The target is a response regulator from Cystobacterineae.

Target sequence: MGPVLIVDDEFGIVEAVRDLLSDEGYRTATALNGRDALERMRQERPSMILLDYMMPVLNGPGVLESMQKDPALRDVPVVMMSASPPDFWQHLPCAGFLPKPFDIEQLLDVVRRMIGPPPLTH

Starting nanobody (VHH), numbered sequentially along the chain: EVQLVESGGGLVQPGGSLRLSCAASGFTFRYYTMGWFRQAPGQEREFVALINVLGTVADYSDSARGRFTISRDNAKNTVYLQMNSLKPEDTGVYFCAARKLIPSIDIYTFKYWGQGTQVTVSS

A model of the two together, with the target as the first chain:
């Protein structure tokens, strides 16, 4: 199972989400902008991506567009993280939406429903 | 225009099997969680099964677990419900449904619905 890739330009969010998912047993990877996210995806194909909608340089929609052009990446499920209403983004090439602000139960529910429980590696 | 078209329903004896299909068009199928629901006459629509976008995680109602199997083929834009060991209480109209994953809204609320296919299990 590839890592859950967490993409957000806000360092505090990235660190908190990584720590929560790692504590649950998921492998994680992080990126602080869309360009680094695409590089990370090509280094190791993620099992899913938590992708911030509003980022400087390359925003969430820009990342999605780049992924659609790469056959190795276009089937990786993406969950958008945004404060925007769900109807606004439902036409994006993504599998789901995690509204900001979110709590730990919402985060874990999204990840578990998208890729299943963490692997039993102990 | 979004369309979900169910097929494969029919009349079957108790203990029999049916395989339902749902062909999707008008949206990018691989982004959607897919589900099956059913409704008997005079009853509320009830959850039967759902499957994630990858086809790797499925969930079932208590009445379906162990007898029904949901699957999907993203290349064919189709979701299936294999129904084995059918009982008279399985009689009803079976609906295919699609949604994106949004945890802050009822996780079993679906946006797009098919018109349904009739399944009748009678002795």
């Amino acid at each position: 199972m590839g890592p859950v890739l967490i993409v957000d330009d806000e360092f505090g969010i990235v660190e908190a989400v990584r720590d929560l998912l790692s504590d649950e047993g998921y492998r994680t990877a992080t990126a602080l902008n869309g360009r680094d996210a695409l590089e990370r995806m090509r280094q190791e194909r993620p099992s899913m991506i938590l992708l911030d909608y509003m980022m400087p340089v390359l925003n969430g929609p820009g990342v999605l567009e780049s992924m659609q052009k790469d056959p190795a990446l276009r089937d990786v499920p993406v969950v958008m993280m945004s404060a925007s209403p769900p109807d606004f983004w439902q036409h994006l090439p993504c599998a789901g939406f995690l509204p900001k602000p979110f709590d730990i139960e919402q985060l874990l529910d999204v990840v578990r429903r998208m890729i299943g429980p963490p692997p039993l590696t102990h | 225009e979004v369309q979900l078209v169910e097929s494969g329903g029919g009349l079957v004896q108790p203990g029999g099997s049916l395989r339902l299909s749902c062909a999707a068009s008008g949206f990018t199928f691989r982004y959607y969680t897919m589900g099956w629901f059913r409704q008997a006459p005079g009853q509320e629509r009830e959850f039967v099964a759902l499957i994630n976008v990858l086809g790797t995680v499925a969930d079932y109602s208590d009445s379906a677990r162990g007898r029904f199997t949901i699957s999907r083929d993203n290349a064919k834009n189709t979701v299936y419900l294999q129904m084995n060991s059918l009982k008279p209480e399985d009689t009803g109209v079976y609906f295919c449904a699609a949604r994106k994953l949004i945890p802050s809204i009822d996780i079993y609320t679906f946006k797009y619905w098919g018109q349904g296919t009739q399944v009748t299990v009678s002795s």

All structures and binding effects described here are computed, and none is measured.

## Round 1: L101F/I102L

L101F/I102L, in CDR3, ranks far worse than the starting design, which remains the parent. Leu101 hydrogen-bonds backbone to backbone with target Ala95 and Phe97 and rests its side chain against Val110, Arg113 and Met114. Binder Ile102 touches target Phe97. The variant cannot be placed reliably, perhaps because phenylalanine is too bulky at 101.

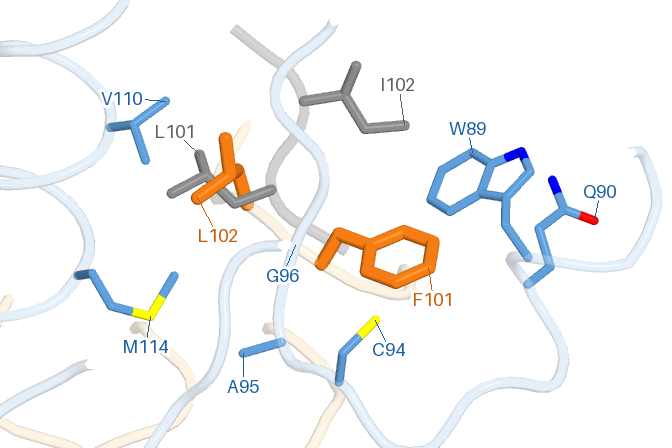
L101F/I102L near target Ala95, Val110 and Met114, with old side chains gray, new ones orange and target residues blue. Dashes in these pictures mark polar contacts in a single prediction; the discussion ignores those that don't recur across predictions.

## Round 2: L54F/K100V

L54F/K100V comes out far behind in the prediction. In the parent, CDR2 Leu54 leans on target Pro77, while CDR3 Lys100 hydrogen-bonds to the target backbone at Gln90, Leu92 and Cys94. Valine cannot make those bonds and offers little packing in exchange, which may be why no clear binding mode emerges.

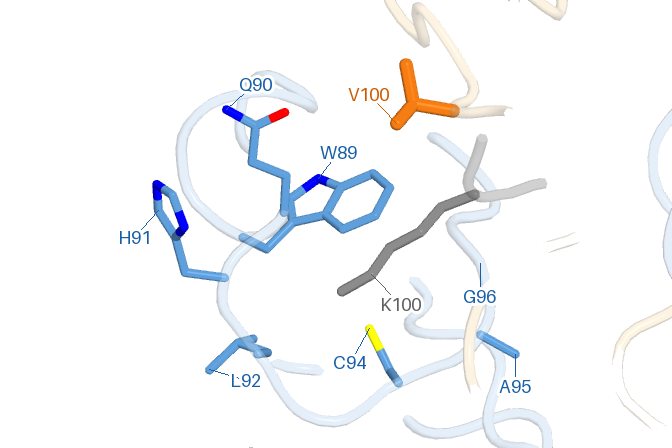
K100V overlaid on the parent's pose, near target Gln90, Leu92 and Cys94.

## Round 3: D59N/L101F

The predicted effect of D59N/L101F is strongly negative, and the complex is again uncertain. CDR2 Asp59 only grazes target Arg113, so the replacement of the well-packed Leu101, shared with round 1, is the likelier cause.

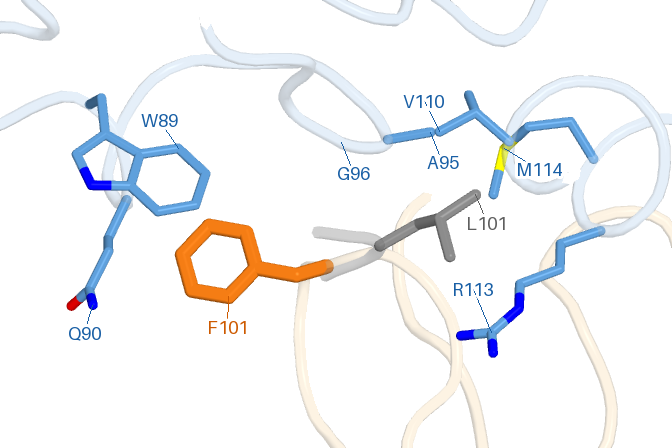
L101F among target Ala95, Val110, Arg113 and Met114.

## Round 4: N52S/P103E

N52S/P103E ranks far worse, with no dependable placement. CDR2 Asn52 hydrogen-bonds to the backbone of target Met114, and CDR3 Pro103 sits against target Pro99, Gln106 and Val110. Serine may be too short for the bond, while glutamate would loosen the loop and bring charge to a largely nonpolar patch.

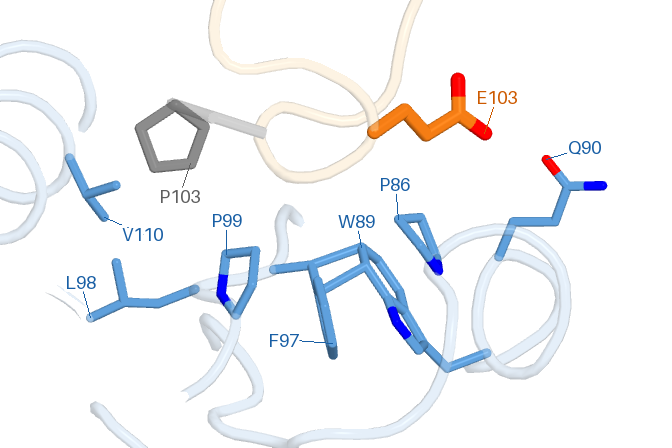
P103E overlaid on the parent's pose, near target Leu98, Pro99 and Val110.

## Round 5: Y31L/V57Q

With Y31L/V57Q, the design falls far behind in the prediction. CDR1 Tyr31 hydrogen-bonds to target Gln68 and covers Pro93 and Cys94, whereas CDR2 Val57 is peripheral. The variant has no settled pose, plausibly because the ring at 31 is gone.

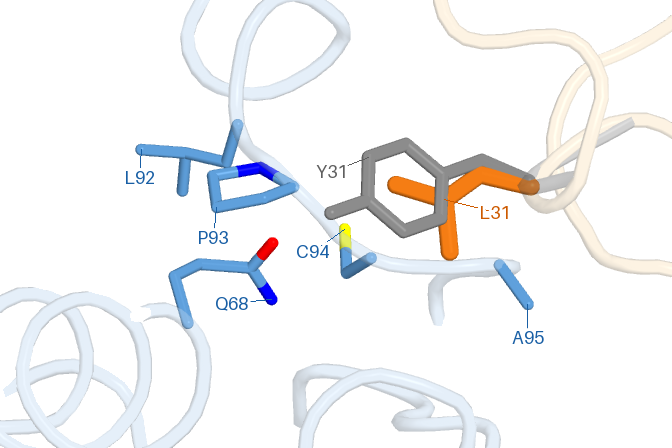
Y31L overlaid on the parent's pose, near target Gln68, Pro93 and Cys94.

## Round 6: R30K/Y31W

R30K/Y31W, in CDR1, ranks better and becomes the parent. Both positions give up hydrogen bonds to target Gln68, but Lys30 keeps the salt bridge to target Asp75 without arginine's close approach to the like-charged Arg74. Trp31 extends the ring's coverage to target Asp75, Val76, Pro77 and Ala95. Binder Tyr32 gains a bond to the target's Gln90 backbone, and binder Val53 reaches Met114. Broader packing and less repulsion may both contribute.

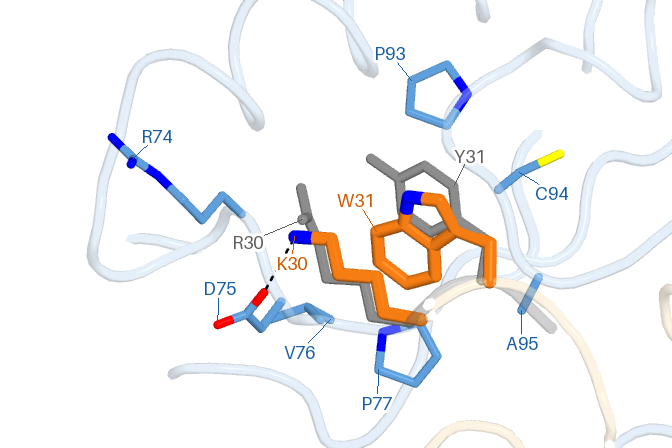
R30K/Y31W beside target Arg74, Asp75, Pro77 and Pro93.

## Round 7: Y32S/L101Y

Y32S/L101Y has a large negative predicted effect. In CDR1, Ser32 loses the bond to target Gln90. Tyr101 keeps leucine's contacts and adds a hydrogen bond to target Asp109, so the contacts alone do not explain a drop this large.

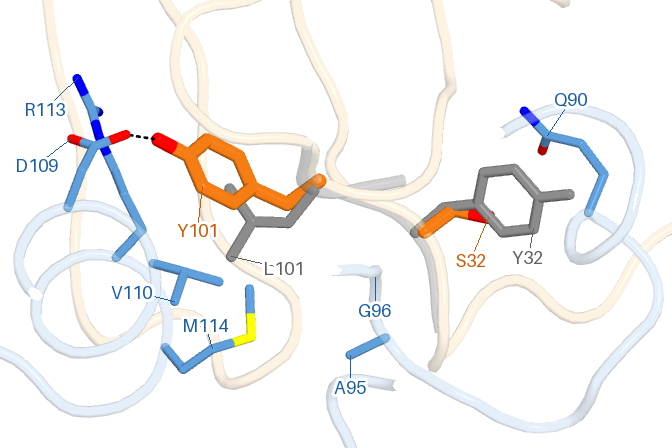
Y32S/L101Y with target Gln90, Asp109, Val110 and Met114.

## Round 8: L50G/I102V

L50G/I102V comes out ahead in the prediction and is carried forward. CDR2 position 50 has no lasting target contact before or after. Ile102 touches target Trp89 in the parent, whereas Val102 lies against Phe97. Binder Asp59 gains a salt bridge to target Arg113 and binder Tyr32 another bond to Gln90, although binder Arg99 now nears Arg113 and binder Lys100 leaves Trp89. The smaller side chains may let the loops resettle.

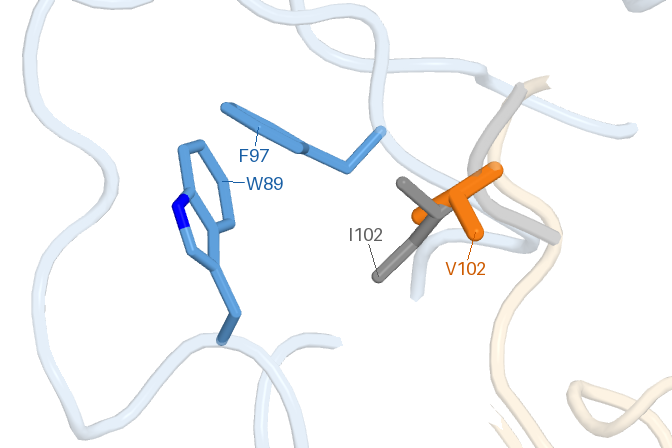
I102V beside target Trp89 and Phe97.

## Round 9: V53Y/K100M

V53Y/K100M ranks far worse and yields no trustworthy complex. CDR2 Val53 fits against target Ala95 and Met114, where tyrosine may be too large. Methionine has roughly the reach of Lys100 but lacks the amine that bonds to the target backbone.

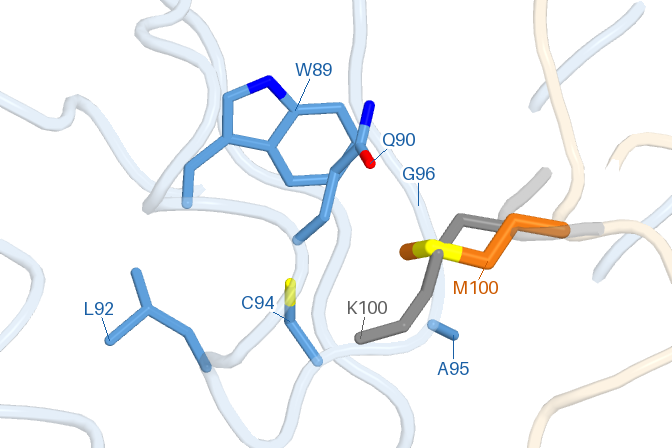
K100M near target Trp89, Leu92 and Cys94.

## Round 10: W31L/L101Y

The prediction puts W31L/L101Y far behind, without a reliable pose. Leucine probably cannot cover target Pro93, Cys94 and Ala95 as Trp31 does, and tyrosine may suit the helix face at target Val110 and Met114 less well than Leu101.

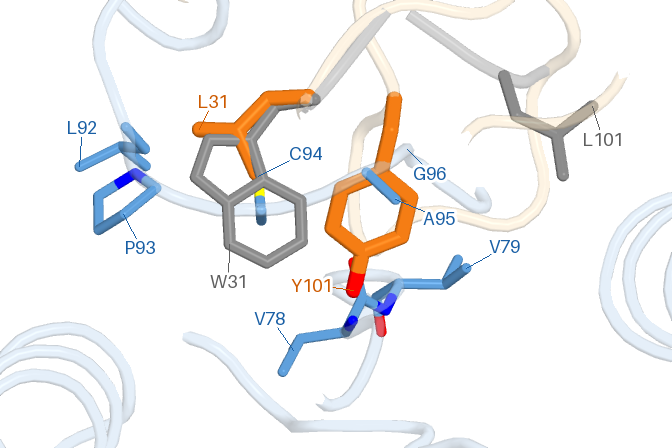
W31L/L101Y overlaid on the parent's pose, near target Pro93, Cys94 and Ala95.

## Round 11: Y32T/L54T

Y32T/L54T ranks worse. Thr32 loses the bonds to target Gln90, Thr54 no longer holds against Pro77, and binder Val53 slips off Met114. Threonine seems too short to stand in for either residue.

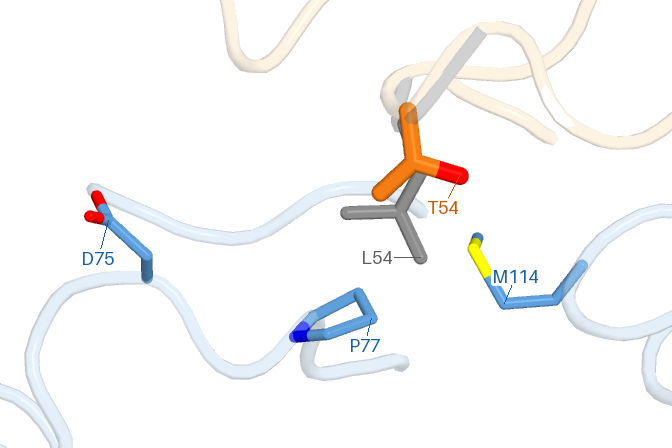
L54T near target Asp75, Pro77 and Met114.

## Round 12: Y32W/S104T

Y32W/S104T comes out about level in the prediction, and the parent stays. Trp32 trades hydrogen bonds to target Gln90 for packing against it. In CDR3, Thr104 loses serine's backbone bond to target Asp109, while binder Asn52 gains one to the Arg113 backbone. These changes may cancel.

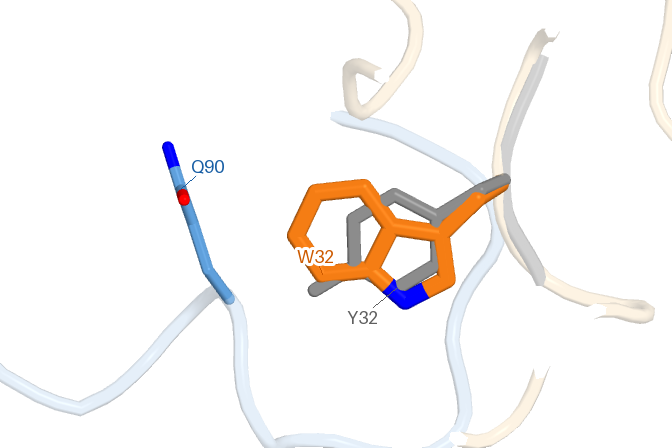
Y32W beside target Gln90.

## Round 13: Y32L/L54V

For Y32L/L54V, the predicted effect is strongly negative. Val54 still touches target Pro77, but Leu32 loses Gln90. Binder Val57 and Ile105 also leave target Arg113, and binder Ser104 loses its bond to Asp109, suggesting a shift that spreads beyond the mutated sites.

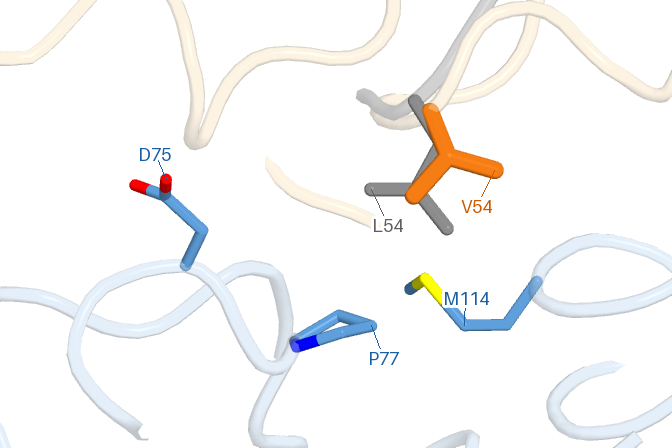
L54V near target Asp75, Pro77 and Met114.

## Round 14: N52M/P103Q

N52M/P103Q ranks far worse. Met52 touches target Arg113 but cannot make asparagine's bond to the Met114 backbone. Gln103 retains target Pro99 and Gln106 while losing the nonpolar Leu98 and Val110. Other contacts go too, including the salt bridge from binder Asp59. As in round 4, the two positions change together, so their shares are unclear.

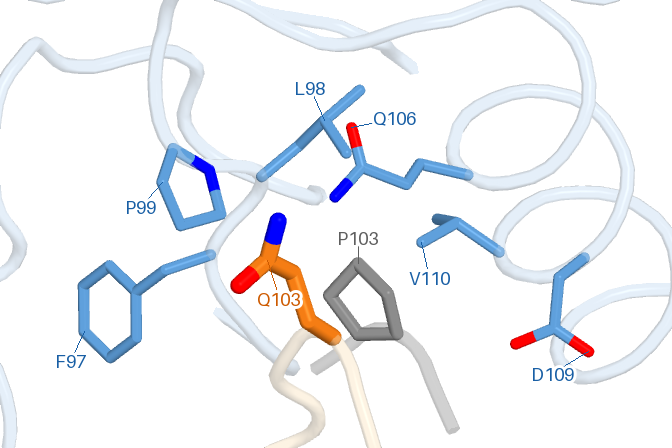
P103Q among target Leu98, Pro99, Gln106 and Val110.

## Round 15: T33E/Y108S

The predicted effect of T33E/Y108S is positive, making it the new parent. CDR1 Thr33 has no lasting contact, but Glu33 forms a salt bridge with target Arg113. Binder Asn52 and the Val102 backbone also gain bonds to that residue, while binder Tyr32 and Val57 lose contacts. CDR3 position 108 stays out of the interface, so the charge pair is the likelier reason, though it is not tested alone.

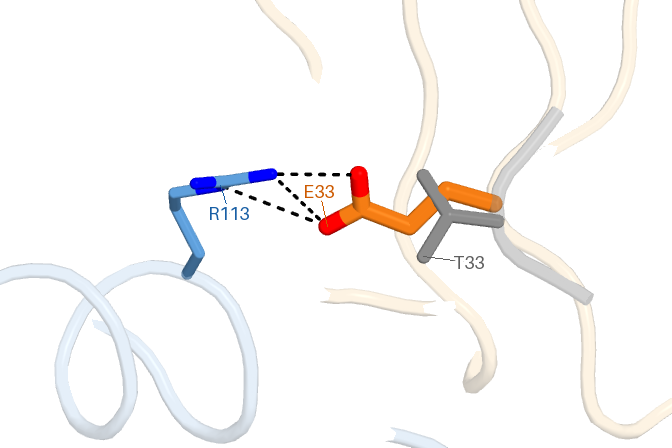
T33E beside target Arg113.

## Round 16: N52Y/V57W

N52Y/V57W comes out behind in the prediction. Tyr52 lies against target Arg113 but gives up the bonds to the Arg113 and Met114 backbone. Trp57 reaches target Gly116 and Pro117, where valine only skims the surface. The added packing apparently does not repay the lost bonds.

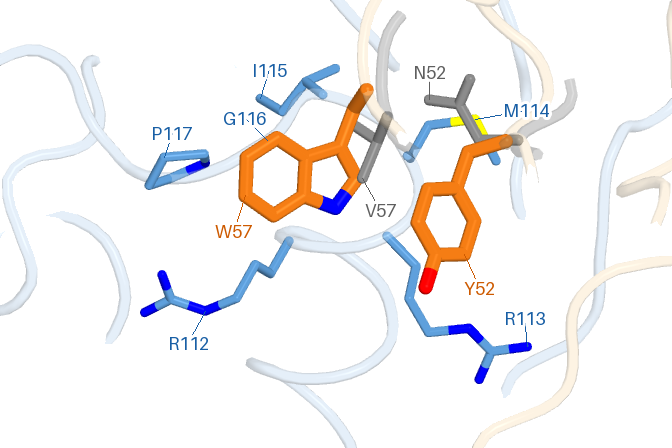
N52Y/V57W near target Arg113, Met114, Gly116 and Pro117.

## Round 17: Y32H/K100F

Y32H/K100F ranks about the same and is not adopted. Tyr32 now only brushes target Gln90, so histidine has little to lose. Phe100 replaces lysine's hydrogen bonds with packing against target Trp89 and Cys94 through Phe97. This may offset both those bonds and the contacts that binder Leu101 and Pro103 shed.

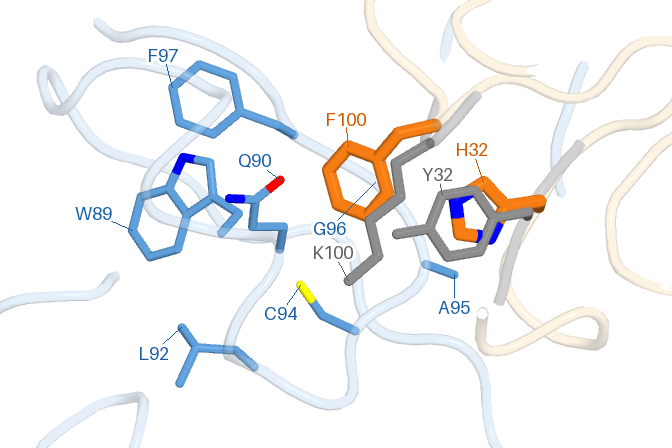
Y32H/K100F with target Trp89, Gln90, Cys94 and Phe97.

## Final design

The best design comes from round 15. It carries R30K/Y31W/T33E/L50G/I102V/Y108S, ranks far better than the start, and has a confidently predicted interface.

Final sequence: EVQLVESGGGLVQPGGSLRLSCAASGFTFKWYEMGWFRQAPGQEREFVAGINVLGTVADYSDSARGRFTISRDNAKNTVYLQMNSLKPEDTGVYFCAARKLVPSIDISTFKYWGQGTQVTVSS

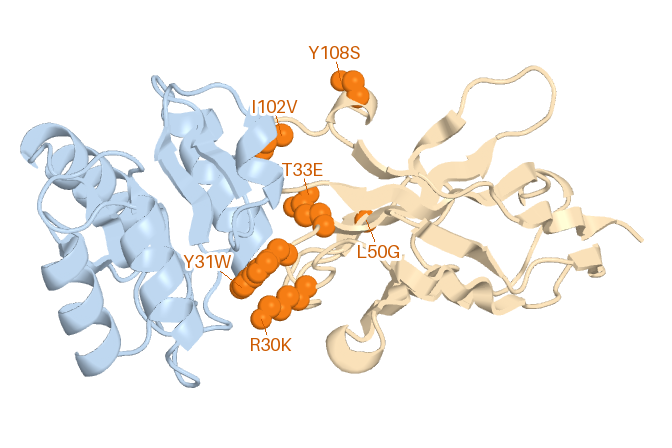
The final complex, with the target pale blue, the binder pale orange and side chains that differ from the start as orange spheres.

## What the predictions favor

Every round pairs two mutations, so preferences at single positions are inferences. In CDR3, the predictions favor Leu101, pairing its backbone with target Ala95 and Phe97, followed by a compact Val102 and by Pro103 on the patch around target Leu98 and Val110. Position 100 accepts either lysine, which bonds to the target backbone, or phenylalanine, which packs broadly instead.

In CDR1, they favor a large aromatic at 31 over target Pro77 and Pro93, flanked by complementary charges: Lys30 for target Asp75 and Glu33 for target Arg113. In CDR2, they favor Asn52 for hydrogen bonds to the target backbone, with Val53 and Leu54 for nonpolar packing.

The substitutions to avoid are those found only in poorer variants, chiefly aromatics at 101, valine or methionine at 100, glutamate or glutamine at 103, leucine at 31, and the replacements tried for Asn52 and Leu54. Position 32 tolerates other rings, but variants with serine, threonine or leucine there come out behind in the prediction.